# Fitting a minibinder to Aeromonas thioredoxin

The chemical problem at this site was how to cover a mixed surface. Prolines, isoleucines and a valine lay among lysines and small polar residues, spread over helices and loops. A binder had to complement the nonpolar parts without stripping water from polar groups that it could not pair. The target was thioredoxin from Aeromonas, and the starting design was an 83-residue helical minibinder.

Target sequence: MSNIIKATSAEHCKEQMKSGIVILDFYADWCGPCKILSPVLEQISEEYLDKVRVIKVDVDNDELKPLVTAHRVRGIPTLVFLKDGEVVSTVNGITSKQNIIDKFENL

Starting design: DLSEEALKDLAKKILVYLAMEDDEFVNIVSENASNYEALFSKLYEYEKTDGFQEILDKFGVPEDDREKVAELIIDLIKEMFSQ

All structures and binding effects here were computed, and none was tested experimentally. Each variant was made from the running best and compared with it.

## Helix 5 and a binder loop

The thing to know about glycine 60 to lysine is that it left the predicted interaction with the target about the same. Neither residue at this binder loop position made steady contact, so the added charge had no evident partner. The binder's Gln83 stopped resting on the target's Trp30, apparently at little cost. The starting design remained the running best.

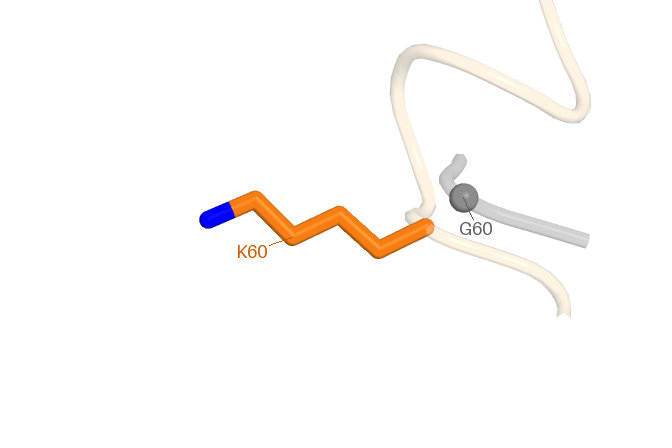
Glycine 60 to lysine, with no target residue near enough to draw; close-ups show the old side chain in gray, the new in orange and target residues in blue. In every panel, a dashed line is a polar contact in that particular model; the text goes by what most predictions agree on, which may be fewer bonds.

Predicted affinity following glutamate 79 to aspartate turned out essentially unchanged. Both acids, on helix 5, only grazed the target's Lys35. Shortening the side chain kept the charge and probably disturbed little, and the substitution was not kept.

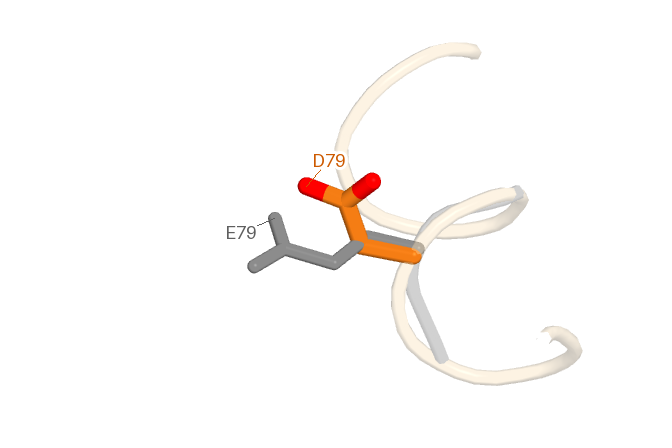
Glutamate 79 to aspartate, with no target residue close enough to appear.

The phenylalanine 81 to asparagine variant lost a great deal of predicted affinity. Phe81, also on helix 5, had lain against the target's Gly32 and Pro33, whereas the variant could not be placed reliably. Glycine and proline offer a flat ring a good resting place, and a small polar amide probably could not cover it.

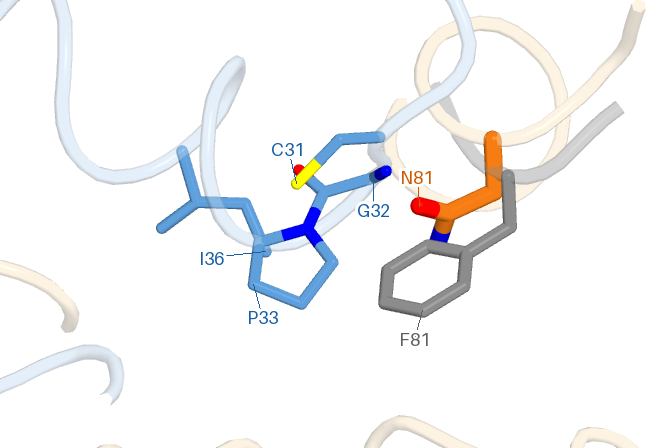
Phenylalanine 81 to asparagine, overlaid on the earlier pose, with target Cys31, Gly32, Pro33 and Ile36.

Phenylalanine 81 to tyrosine: a much worse binder in the prediction. Although the ring survived, the binding pose again became uncertain. The added hydroxyl may have lacked room or a hydrogen-bond partner near the target's Gly32 and Pro33. Phe81 stayed.

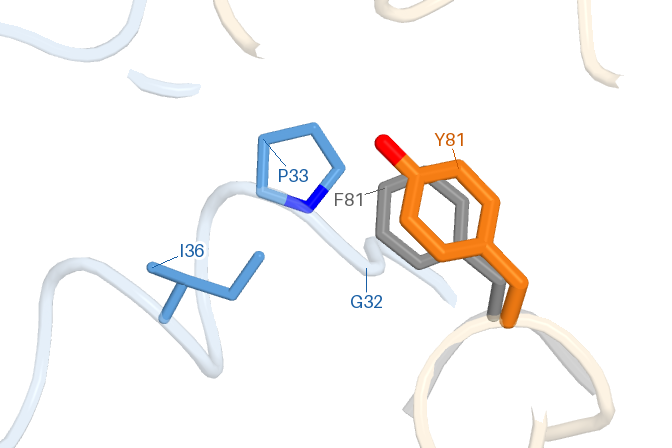
Phenylalanine 81 to tyrosine, with target Gly32, Pro33 and Ile36.

## Helices 1, 2 and 5 across the target's helical face

Per the model, valine 16 to serine probably lowered affinity. Val16, on helix 1, had packed against the target's Pro39, and the serine variant had no dependable pose. Serine is smaller and polar, so it likely gave up the nonpolar contact with the proline ring. Valine was retained.

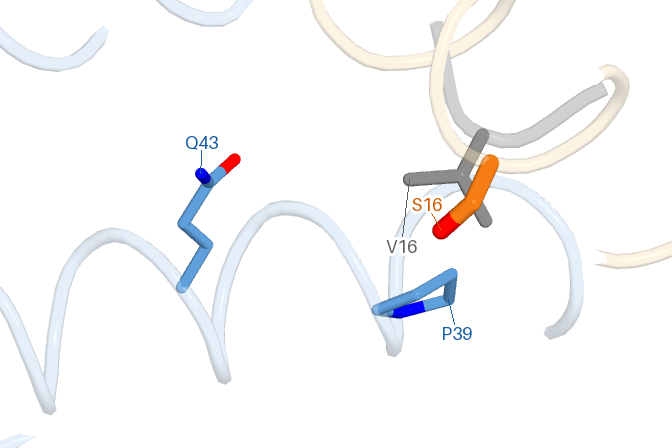
Valine 16 to serine, with target Pro39 and Gln43.

The thing to know about valine 26 to aspartate together with methionine 80 to tyrosine is that the pair sharply weakened the predicted interaction. Val26, on helix 2, had rested on the target's Thr95. Met80, on helix 5, had packed against the target's Lys35 and Ile36, with a backbone hydrogen bond to that lysine. No convincing pose remained. Either a partly buried charge or a bulky ring could have been responsible, and both substitutions were discarded.

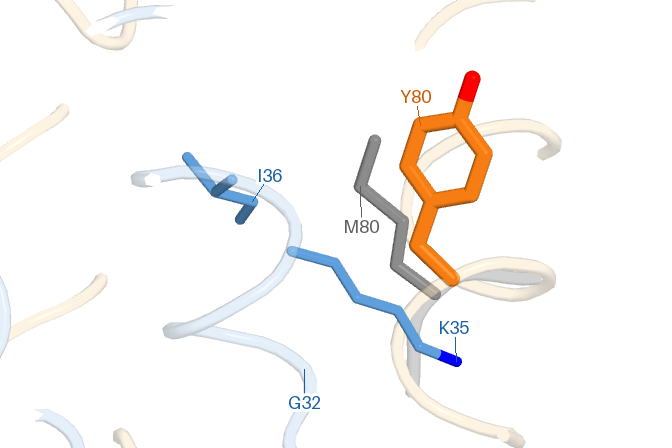
Methionine 80 to tyrosine, from the double variant overlaid on the earlier pose, with target Gly32, Lys35 and Ile36.

Computed affinity following aspartate 23 to glutamate came out about level. Asp23, on helix 2, had brushed the target's Ser96, while the longer glutamate made no lasting contact. That faint touch seemed dispensable, and the running best did not change.

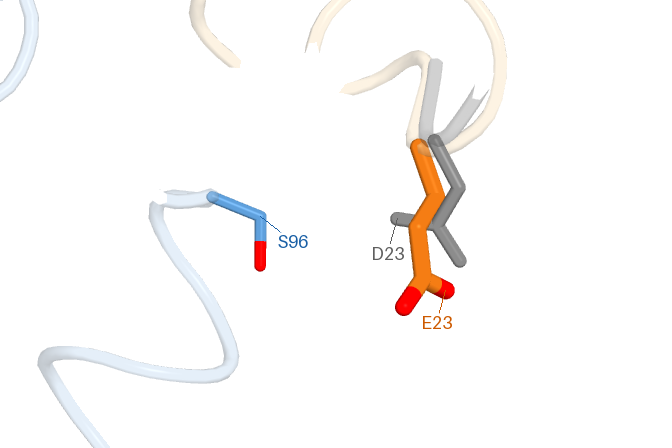
Aspartate 23 to glutamate, with target Ser96.

The variant combining methionine 20 to glutamine with glutamate 21 to tryptophan lost predicted affinity. On helix 1, Met20 had lain across the target's Val40, Gln43 and Lys97, and Glu21 had just reached that lysine. The variant's placement was uncertain. Added polarity at 20, or added bulk and lost charge at 21, might explain the result, but the two could not be separated. Neither was kept.

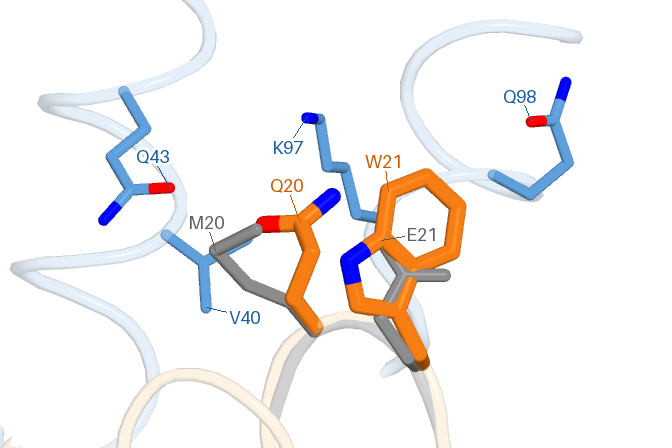
Methionine 20 to glutamine and glutamate 21 to tryptophan, overlaid on the earlier pose, with target Val40, Gln43, Lys97 and Gln98.

Alanine 19 to tyrosine: a far worse binder, as modeled. Ala19, on helix 1, had made glancing contact with the target's Ile36, Val40 and Lys97, and with tyrosine the model could not settle on a pose. Light contact does not guarantee spare room, and the ring probably overfilled the gap. Alanine stayed.

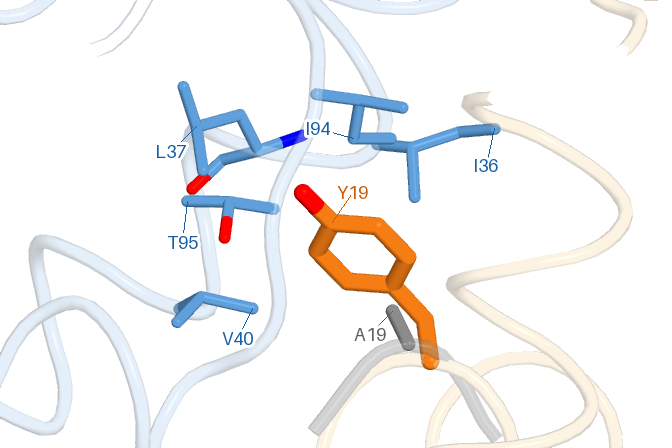
Alanine 19 to tyrosine, with target Ile36, Leu37, Val40, Ile94 and Thr95.

Per the model, valine 29 to methionine probably lowered affinity a great deal. Val29, on helix 2, had nestled among the target's Pro33, Ile36 and Ile94, but the variant had no trustworthy pose. Both residues are nonpolar, which suggested a problem of shape, with a long, flexible chain replacing a compact, branched one. It was dropped.

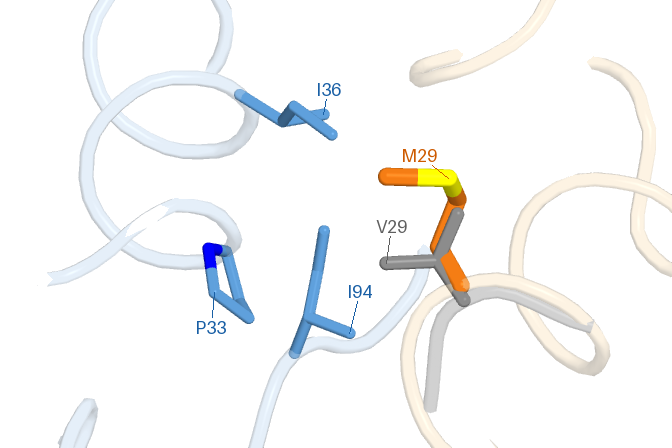
Valine 29 to methionine, overlaid on the earlier pose, with target Pro33, Ile36 and Ile94.

The thing to know about methionine 80 to glutamate is that it greatly weakened the modeled interaction. Methionine's packing on the target's Lys35 and Ile36 gave way to an uncertain pose. An acid near a lysine can look attractive, but methionine had probably been using the lysine's hydrocarbon stem, and a carboxylate beside isoleucine is costly to dehydrate. The starting design was still the running best.

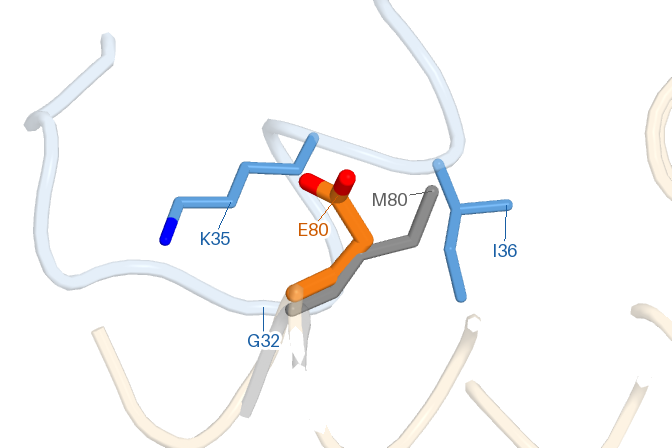
Methionine 80 to glutamate, overlaid on the earlier pose, with target Gly32, Lys35 and Ile36.

## Helices 1 and 2 beside the target's Gly93 to Lys97 stretch

Predicted affinity following serine 30 to asparagine turned out much higher. Ser30, on helix 2, had scarcely reached the target's Ile94. Asparagine packed against the target's Gly93 and Ile94 and hydrogen-bonded to the Ile94 backbone, so its extra reach probably satisfied an exposed polar group on that loop.

Elsewhere, the binder's Met20 gained a backbone-to-backbone hydrogen bond with the target's Lys97, and the binder's Phe25 met the target's Ile36, although the binder's Val26 left the target's Thr95. This variant became the running best.

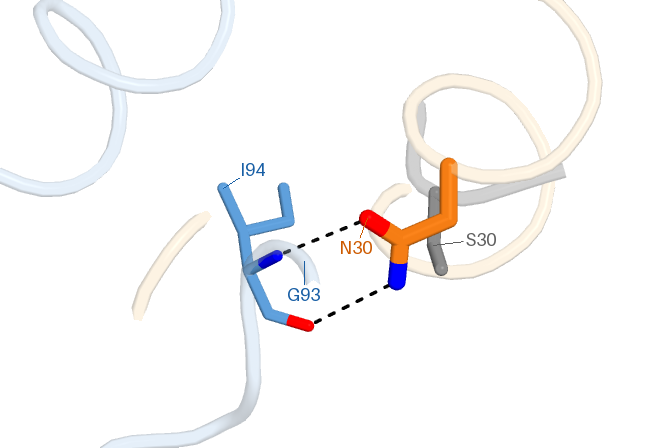
Serine 30 to asparagine, with target Gly93 and Ile94.

The methionine 20 to alanine variant gained predicted affinity. Alanine gave up the target's Gln43 but kept the packing on Val40 and Lys97, along with the backbone hydrogen bond. In the binder, Val26 regained the target's Thr95, while Asn30 and Ala33 lost the target's Gly93 and Pro33, respectively. The contacts alone did not explain the gain, though a small, helix-friendly residue may have seated more easily. Ala20 was carried forward.

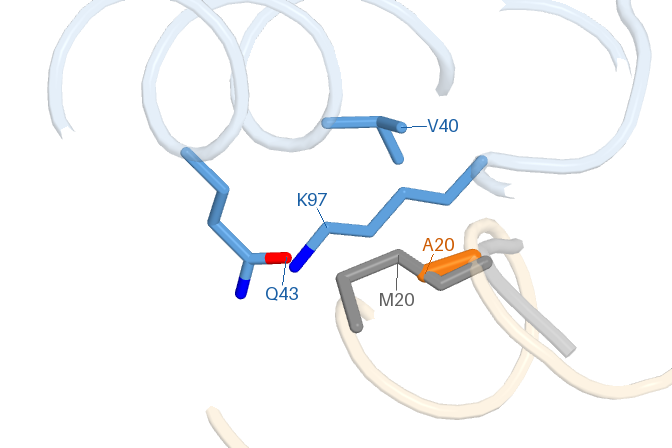
Methionine 20 to alanine, with target Val40, Gln43 and Lys97.

Valine 26 to isoleucine with glutamate 71 to glutamine: a better binder, by prediction. Val26 had by then been touching the target's Ile94 and Thr95, and isoleucine extended that packing to Ser96. The binder's Ala33 also returned to the target's Pro33. Position 71, on helix 5, had no steady contact before or after. Fuller coverage of the loop was a plausible cause, but removing a charge could also have mattered, and neither substitution was isolated. Both entered the running best.

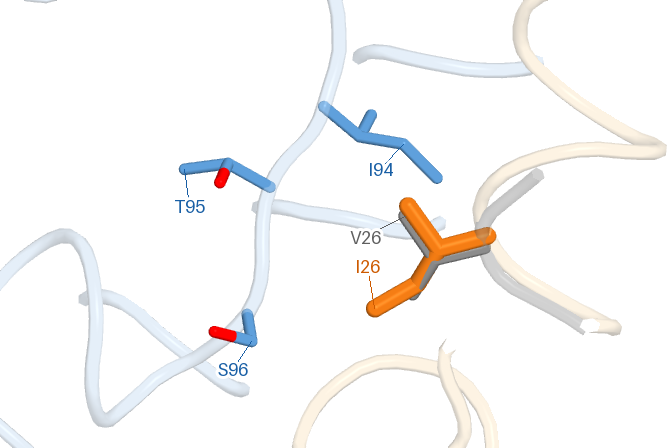
Valine 26 to isoleucine, from the double variant, with target Ile94, Thr95 and Ser96.

Per the model, valine 29 to isoleucine probably did little to affinity. Isoleucine touched the same target residues, Pro33, Ile36 and Ile94, while the binder's Phe25 slipped off Ile36. Unlike methionine, isoleucine shares valine's branch next to the backbone, which may be why it was tolerated. The running best kept valine.

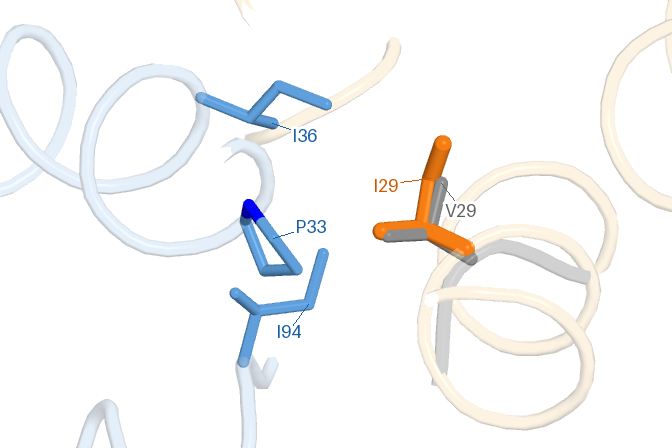
Valine 29 to isoleucine, with target Pro33, Ile36 and Ile94.

The thing to know about alanine 20 to proline is that it severely weakened the predicted interaction. Proline still packed on the target's Val40 and Lys97, but the backbone hydrogen bond vanished. The binder's Val16 also lost the target's Pro39, although the binder's Asn30 regained the target's Gly93. Proline lacks a backbone NH and restricts backbone geometry, so it likely distorted this part of helix 1. Ala20 stayed.

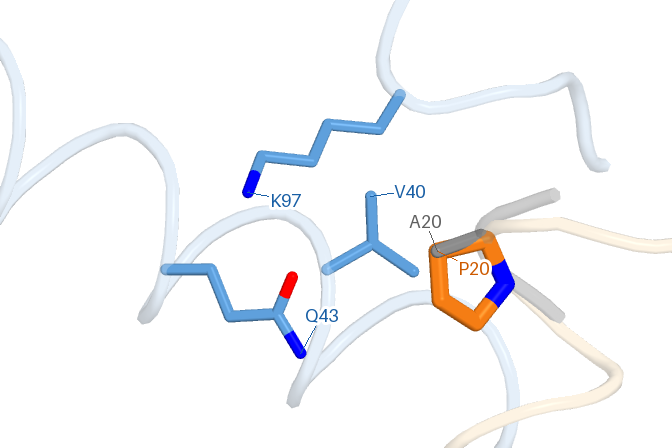
Alanine 20 to proline, with target Val40, Gln43 and Lys97.

Computed affinity following isoleucine 26 to valine plus valine 29 to leucine turned out far lower. Binder position 26 lost the target's Ser96, and position 29 lost the target's Pro33. The binder's Phe25 and Phe81 both came off the target's Ile36, and its Ala33 left the target's Pro33. Leucine branches farther from the backbone and may have pried the surfaces apart, but the blame could not be divided between the substitutions. Neither was kept.

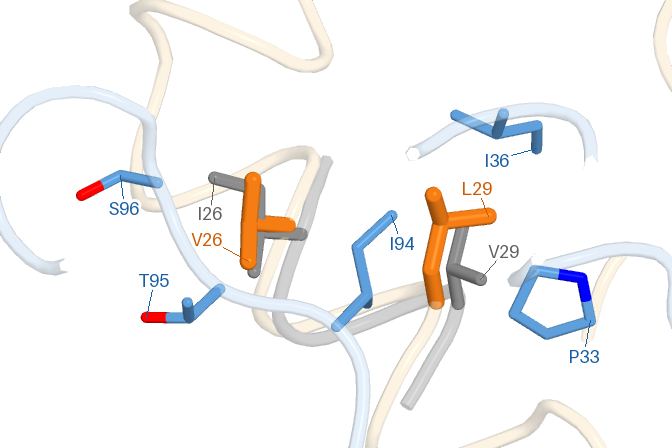
Isoleucine 26 to valine and valine 29 to leucine, with target Pro33, Ile36, Ile94, Thr95 and Ser96.

## The whole interface

The best design overall carried serine 30 to asparagine, methionine 20 to alanine, valine 26 to isoleucine and glutamate 71 to glutamine. Its modeled interface was confident, and it was predicted to bind far better than the starting design.

Final design: DLSEEALKDLAKKILVYLAAEDDEFINIVNENASNYEALFSKLYEYEKTDGFQEILDKFGVPEDDREKVAQLIIDLIKEMFSQ

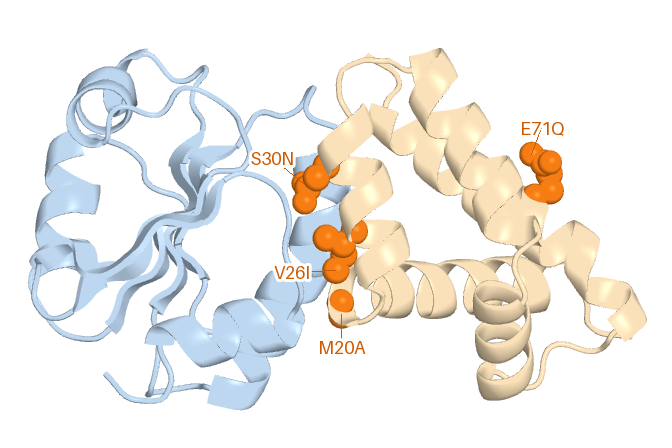
The final complex, with the target in pale blue, the binder in pale orange and side chains that differ from the start as orange spheres.

The predictions favored closely fitted nonpolar side chains over the target's Gly32 to Val40 region. On the binder, that meant phenylalanine at 81, methionine at 80, valine at 16 and valine or isoleucine at 29, with Phe25 and Ala33 adding contact. Along the target's Gly93 to Lys97 stretch, they favored asparagine at binder position 30 to reach the Ile94 backbone, and alanine at 20 with its backbone bond to Lys97 intact. Isoleucine at 26 also looked suitable, though it was only introduced alongside Gln71.

The predictions argued against polar replacements at binder positions 16, 80 and 81, even tyrosine at 81. They also disfavored a large ring at 19, proline at 20, and methionine or possibly leucine at 29. The substitutions tried at 23, 60 and 79 offered no predicted benefit. Overall, the models favored snug nonpolar packing supported by hydrogen bonds to the target's backbone.